The starting design is a 94-residue minibinder that lays a strand and a helix against its target, a Trm112 family protein from a Poribacteria bacterium.

Target: MPIKEDLLQILCCPITKIPVRMLEPAELEQVNHQIATTKVANVGGEIVERPLDEGLITENDQTIYRVTANIPNMIPDEGIPVVTDLLSLTNS

Starting design: DSSNLSVKEKVEKAKRVAKEFKEFIKNNPELKDRIWAAIMFDKKKNKVEVIFFDGSKPKKVEKVKKTEGVVGVFNLGDDEGFKKFMDVLDKIAN

Predicted complex (target, then binder):
């Protein structure tokens, strides 16, 4: 089941309550490039070892949540903070 | 774009999404115990949020349970868990 509009309309960051949107393909590719080439840590301090299949991002571009097998994984400690050059698309 | 939904609208959408996940599990039974939901409810502000997560590891389920505002976590692939999820949402929506 692909992520549908109803799901996106109700999802939020479990910490900040900010709504989320899907990462665009270019954003996903940039995140996965950083995961593959640098040490990307989640909120809990663990290094992200595997690329994302898909992702959700808060509308203020602060935190990414992984989506695997169409399951959003909205566990607070497993959010990926958007830090230094993780997404450098239009603001550089 | 969903921050302006009323409690009743969030409940109805969350119930529809849960039914879609239940149907998805029928066709993907390996996901039966992985698709979980949590309900966060602030009674004073009358605000509800629903999140979904991979609950395949009990330690992660416990972390979600301890998150501020969580009033329940539910295995949507389990018939009793699914019913309790729907019942709690119905109580919140009156």
């Amino acid at each position: 089941m692909p992520i549908k509009e109803d799901l996106l309309q109700i999802l939020c960051c479990p910490i900040t309550k900010i709504p989320v949107r899907m990462l665009e393909p270019a954003e996903l590719e940039q995140v996965n490039h950083q995961i593959a080439t640098t040490k990307v840590a989640n909120v809990g301090g663990e290094i992200v070892e595997r690329p994302l299949d898909e992702g959700l991002i808060t509308e203020n571009d602060q935190t990414i949540y992984r989506v695997t097998a169409n399951i959003p994984n909205m566990i607070p400690d497993e959010g990926i903070p958007v830090v230094t050059d993780l997404l450098s698309l239009t603001n550089s | 774009d969903s921050s302006n939904l009323s409690v009743k609208e969030k409940v109805e959408k969350a119930k529809r999404v849960a039914k879609e996940f239940k149907e998805f599990i029928k066709n993907n039974p390996e996901l039966k115990d992985r698709i979980w939901a949590a309900i966060m409810f602030d009674k004073k502000k009358n605000k509800v949020e629903v999140i979904f997560f991979d609950g395949s590891k009990p330690k992660k389920v416990e972390k979600v349970k301890k998150t501020e505002g969580v009033v329940g976590v539910f295995n949507l692939g389990d018939d009793e868990g699914f019913k309790k999820f729907m019942d709690v949402l119905d109580k919140i929506a009156n």

Binder strand 2 pairs its backbone with target Pro72 and Met74. Helix 1 lies along target Asp6 to Ile10, while helix 2 meets target Ile75, Asp77 and Glu78. All structures are computed, and each substitution's effect is inferred from the predicted interface rather than measured.

Each step alters the incumbent, the best design so far. Residues belong to the binder unless marked as the target's.

## Step 1

Q: What do R16E and L31I do?

A: They are expected to reduce affinity sharply and are dropped. Helix 1 loses the salt bridge from Arg16 to target Asp6, which glutamate may repel. Loop residue 31 gives up only a faint contact.

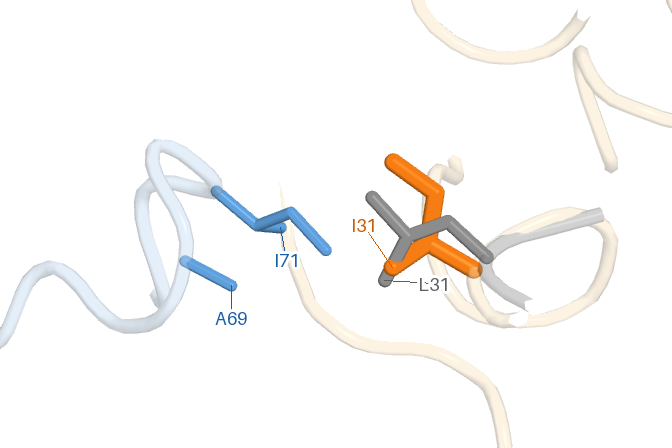
L31I near target Ala69 and Ile71, with the old side chain gray, the new one orange and target residues blue. These views use one predicted model apiece and draw its polar contacts as dashes; some don't hold up in repeat predictions, and the text doesn't count them.

## Step 2

Q: How do S3G and L5K fare in the N-terminal loop?

A: Reduced affinity is expected, so the incumbent stays. Lys5 loses leucine's packing on target Gln9, and Gly3 no longer grazes target Pro19. The bridge from Lys13 to target Asp6 also goes.

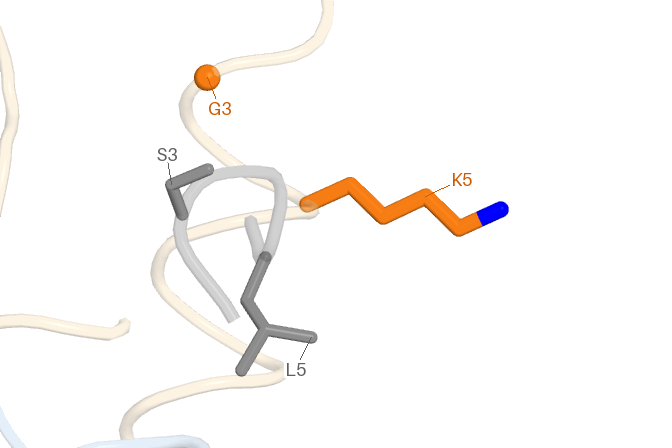
L5K and S3G, with the old binder laid onto the new pose.

## Step 3

Q: What follows from D1S and F52L?

A: The pair is expected to enhance affinity and is carried forward. Ser1 loses a backbone hydrogen bond to target Glu59. On strand 2, Leu52 keeps target Leu7 and Pro72 but releases Ile10 and Leu11, while Val17 and Val50 gain contacts with target Ile10. A smaller hydrophobic side chain may let the strand settle better, though neither substitution is tested alone.

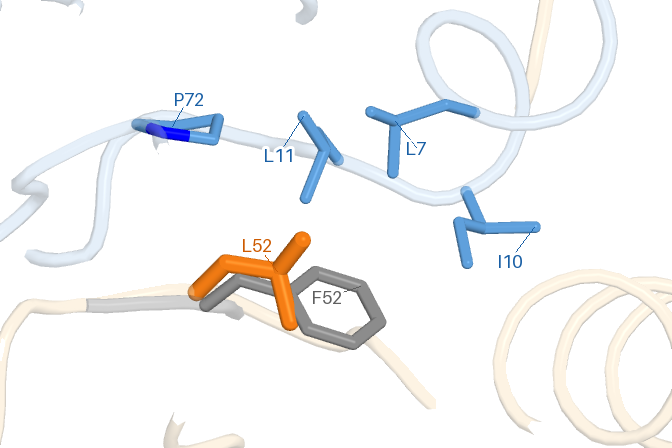
F52L among target Leu7, Ile10, Leu11 and Pro72.

## Step 4

Q: How does strand 2 take V50L and I51E?

A: A large reduction in affinity is expected, and neither is kept. Position 50 loses its backbone bond to target Ile10, and position 51 its packing on target Pro14 and Met74. Helix 2 sheds contacts too, suggesting that one or both longer side chains fit poorly.

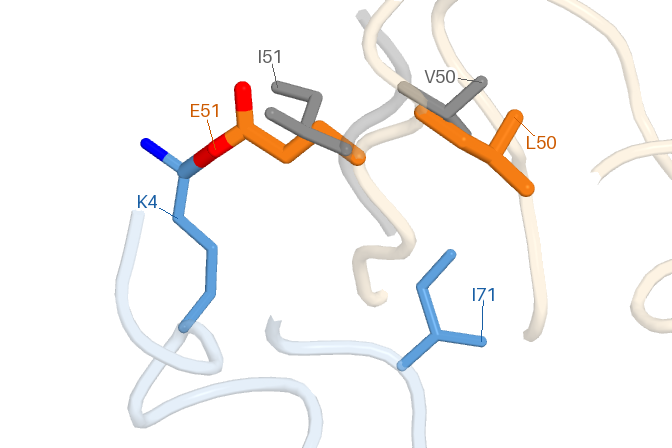
I51E and V50L with target Lys4 and Ile71, the old binder laid onto the new pose.

## Step 5

Q: What about I51D with K60D?

A: Enhanced affinity is expected, making this the incumbent. Asp51 hydrogen-bonds to the backbone of target Cys12, a good role for a short polar side chain, and still packs against target Met74. On helix 2, Asp60 stays against target Ile75 but replaces a salt bridge to target Glu78 with a like-charge pairing. The contacts do not fully explain the gain.

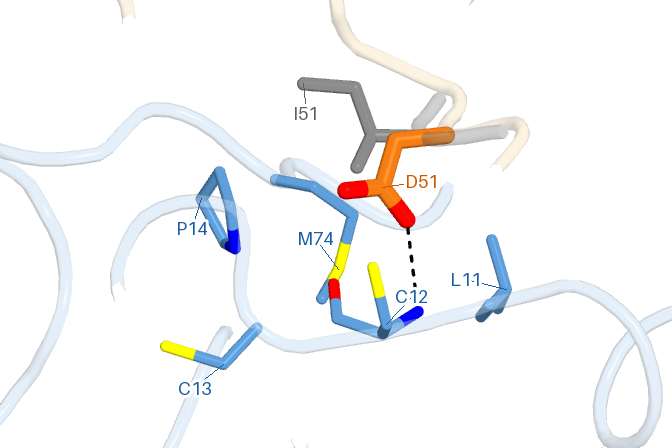
I51D beside target Cys12, Pro14 and Met74.

## Step 6

Q: What happens with E20K and F24M on helix 1?

A: Predicted affinity hardly moves, and the incumbent stands. Lys20 removes a negative charge near target Asp6 and meets target Ile3, while Met24 makes no lasting contact. Phe21 leaves target Leu7 for Ile71, so gains and losses may cancel.

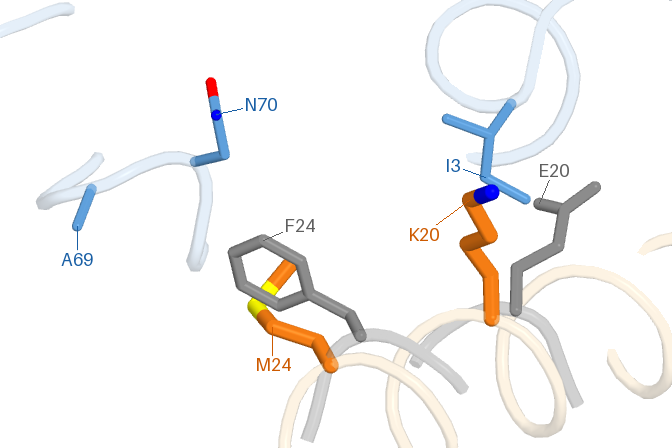
E20K and F24M with target Ile3, Ala69 and Asn70.

## Step 7

Q: Where do V17N and I35S lead?

A: They are expected to reduce affinity greatly and are discarded. Val17 on helix 1 normally rests against target Asp6, Leu7 and Ile10, and Ile35 on strand 1 against target Ile71. The variant cannot be placed reliably, perhaps because polar side chains suit these mostly hydrophobic patches poorly.

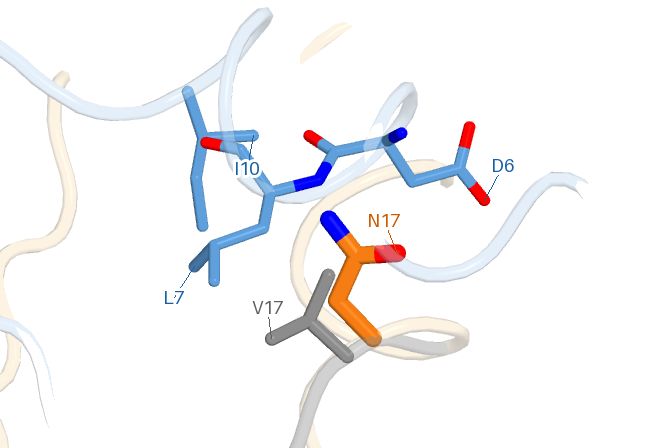
V17N laid onto the earlier pose, near target Asp6, Leu7 and Ile10.

## Step 8

Q: What is the effect of D51I and V73A?

A: Similar affinity is expected, so Asp51 stays. Ile51 trades the hydrogen bond to target Cys12 for packing on target Pro14, and Val50 regains its bond to target Ile10. Position 73, on strand 3, has no stable target contact either way. Both residues appear workable at 51.

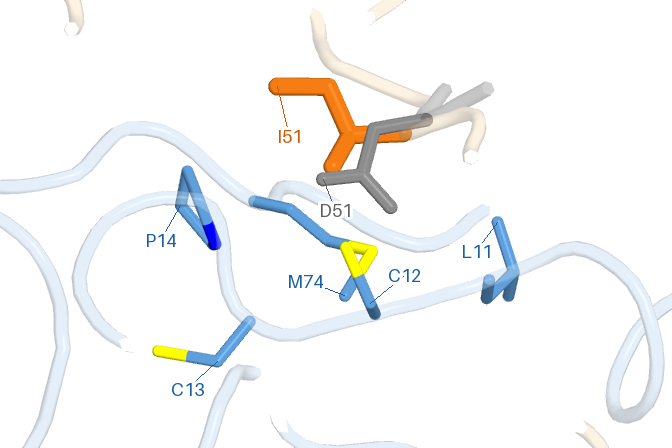
D51I beside target Cys12, Pro14 and Met74.

## Step 9

Q: How do F24L and M40Y compare?

A: They leave predicted affinity about level and are not adopted. On strand 1, the larger Tyr40 reaches target Pro14 as well as Lys17, while Leu24 sits clear of the target. Val64 loses target Ile75, possibly offsetting the added packing.

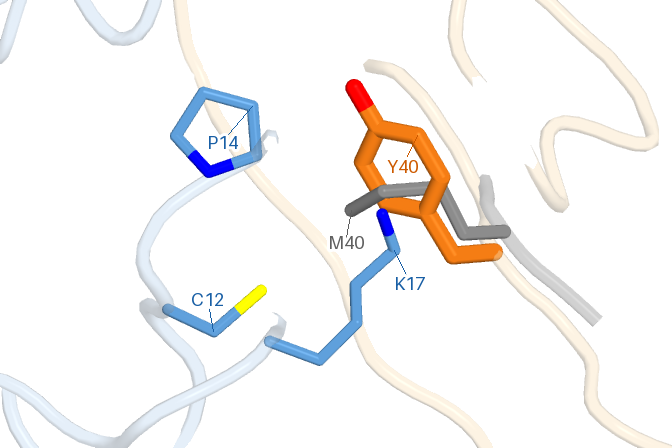
M40Y with target Cys12, Pro14 and Lys17.

## Step 10

Q: What comes of F53Y and K63M?

A: No clear affinity change is expected, and the incumbent remains. Tyr53 preserves strand 2's aromatic packing on target Ile75. On helix 2, Met63 exchanges a salt bridge with target Asp77 for packing there and on target Pro76, so that bridge seems replaceable.

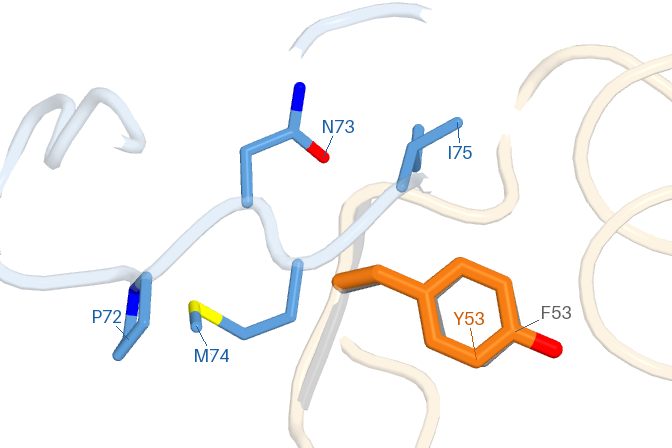
F53Y alongside target Pro72 to Ile75.

## Step 11

Q: What do R34K and E49D bring?

A: Affinity is expected to hold steady, and neither is retained. Both preserve charge while shortening the side chain. Lys34 loses its loop's contact with target Ile71, whereas Asp49 on strand 2 still reaches target Cys12.

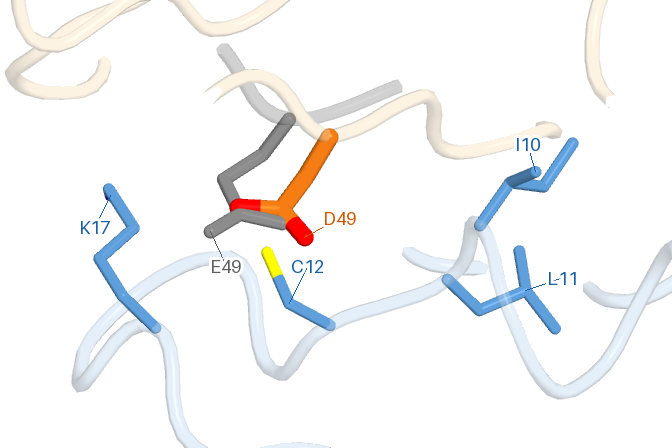
E49D near target Ile10, Leu11, Cys12 and Lys17.

## Step 12

Q: And if R34K comes with E68Q?

A: The predicted affinity roughly matches that of the incumbent, which stays. Lys34 again lets go of target Ile71. Loop residue 68 keeps its backbone hydrogen bond to target Lys17, which apparently needs no negative charge.

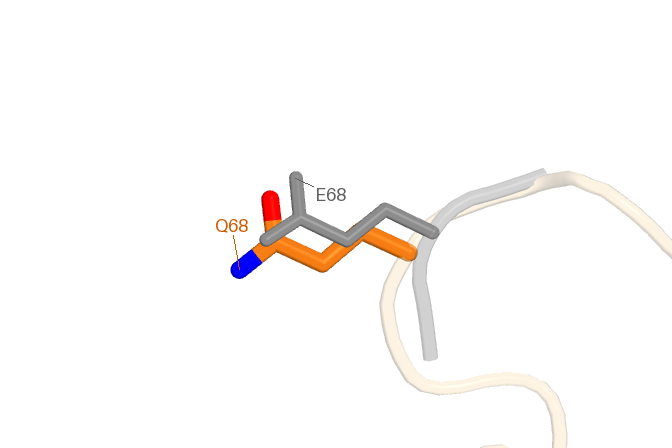
E68Q in close-up.

## Step 13

Q: How does the design respond to L31I and K63R?

A: Expected affinity is about the same, so both are set aside. Arg63 moves the salt bridge from target Asp77 to Glu78, and Ile31 loses glancing contacts with target Ala69 and Ile71. Tolerance of L31I here points to R16E as the likelier cause in step 1.

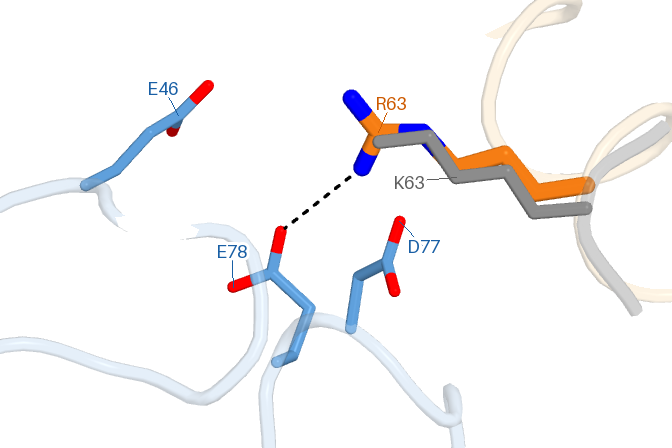
K63R with target Glu46, Asp77 and Glu78.

## Step 14

Q: What results from L5V and F21W?

A: Little difference in affinity is expected, and the incumbent holds. Val5 loses target Gln9, and the bulkier Trp21 on helix 1 meets target Met1 instead of Leu7. Lys13 also loses its bridge to target Asp6. The contacts leave this tolerance unexplained.

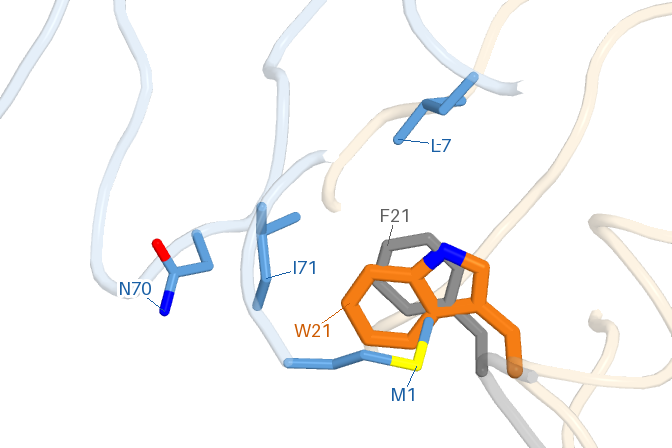
F21W among target Met1, Leu7, Asn70 and Ile71.

## Step 15

Q: How do K13N and L52W turn out?

A: Greatly reduced affinity is expected, and both are rejected. No dependable pose emerges. Tryptophan may crowd leucine's site between target Leu7 and Pro72, while Asn13 on helix 1 cannot form lysine's salt bridge to target Asp6. Either could contribute.

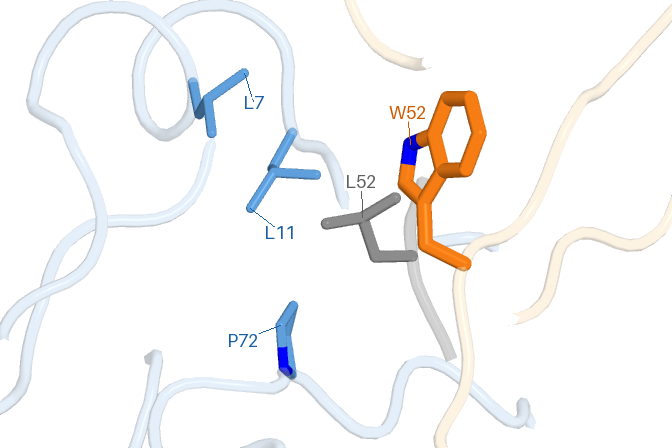
L52W with target Leu7, Leu11 and Pro72.

## Step 16

Q: What happens with L52S and E68Q?

A: This pair is expected to reduce affinity steeply and is dropped. The binder's placement becomes uncertain. Since E68Q is tolerated in step 12, the likely cause is Ser52, presumably too small and polar to pack between target Leu7 and Pro72.

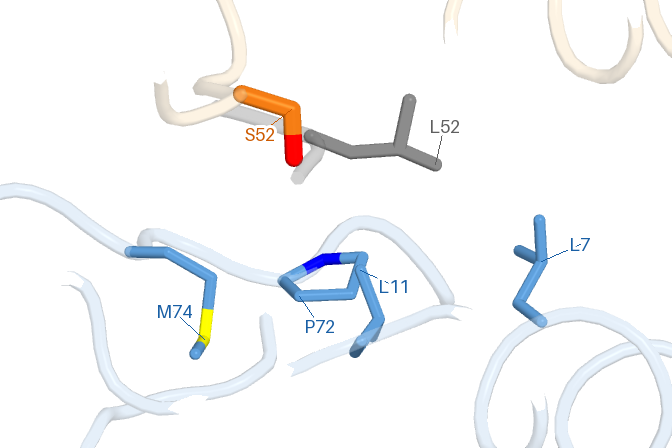
L52S with target Leu7, Leu11, Pro72 and Met74.

## What the predictions favor

The best design comes from step 5. It carries D1S, I51D, F52L and K60D, which together are expected to enhance affinity greatly over the start.

Final design: SSSNLSVKEKVEKAKRVAKEFKEFIKNNPELKDRIWAAIMFDKKKNKVEVDLFDGSKPKDVEKVKKTEGVVGVFNLGDDEGFKKFMDVLDKIAN

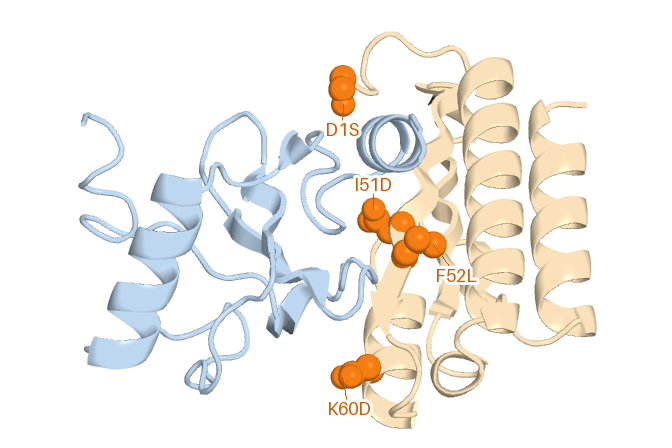
The final complex, target pale blue and binder pale orange, with side chains changed from the start as orange spheres.

The predictions favor a binder whose residues 52 and 53 pair with the backbone of target Met74 and Pro72. Position 52 appears to want a medium hydrophobic side chain: leucine features in the best design, while variants with tryptophan or serine fare far worse. Position 51 accepts aspartate or isoleucine, and 53 phenylalanine or tyrosine.

Around that strand, they favor hydrophobic Val17 against target Leu7 and Ile10, Ile35 against target Ile71, and positive Arg16 facing target Asp6. Positions 20, 24, 34, 40 and 63 are more forgiving. Because the substitutions come in pairs, individual roles remain inferences, but the predictions argue against an acid at 16, polar residues at both 17 and 35, and Leu50 combined with Glu51.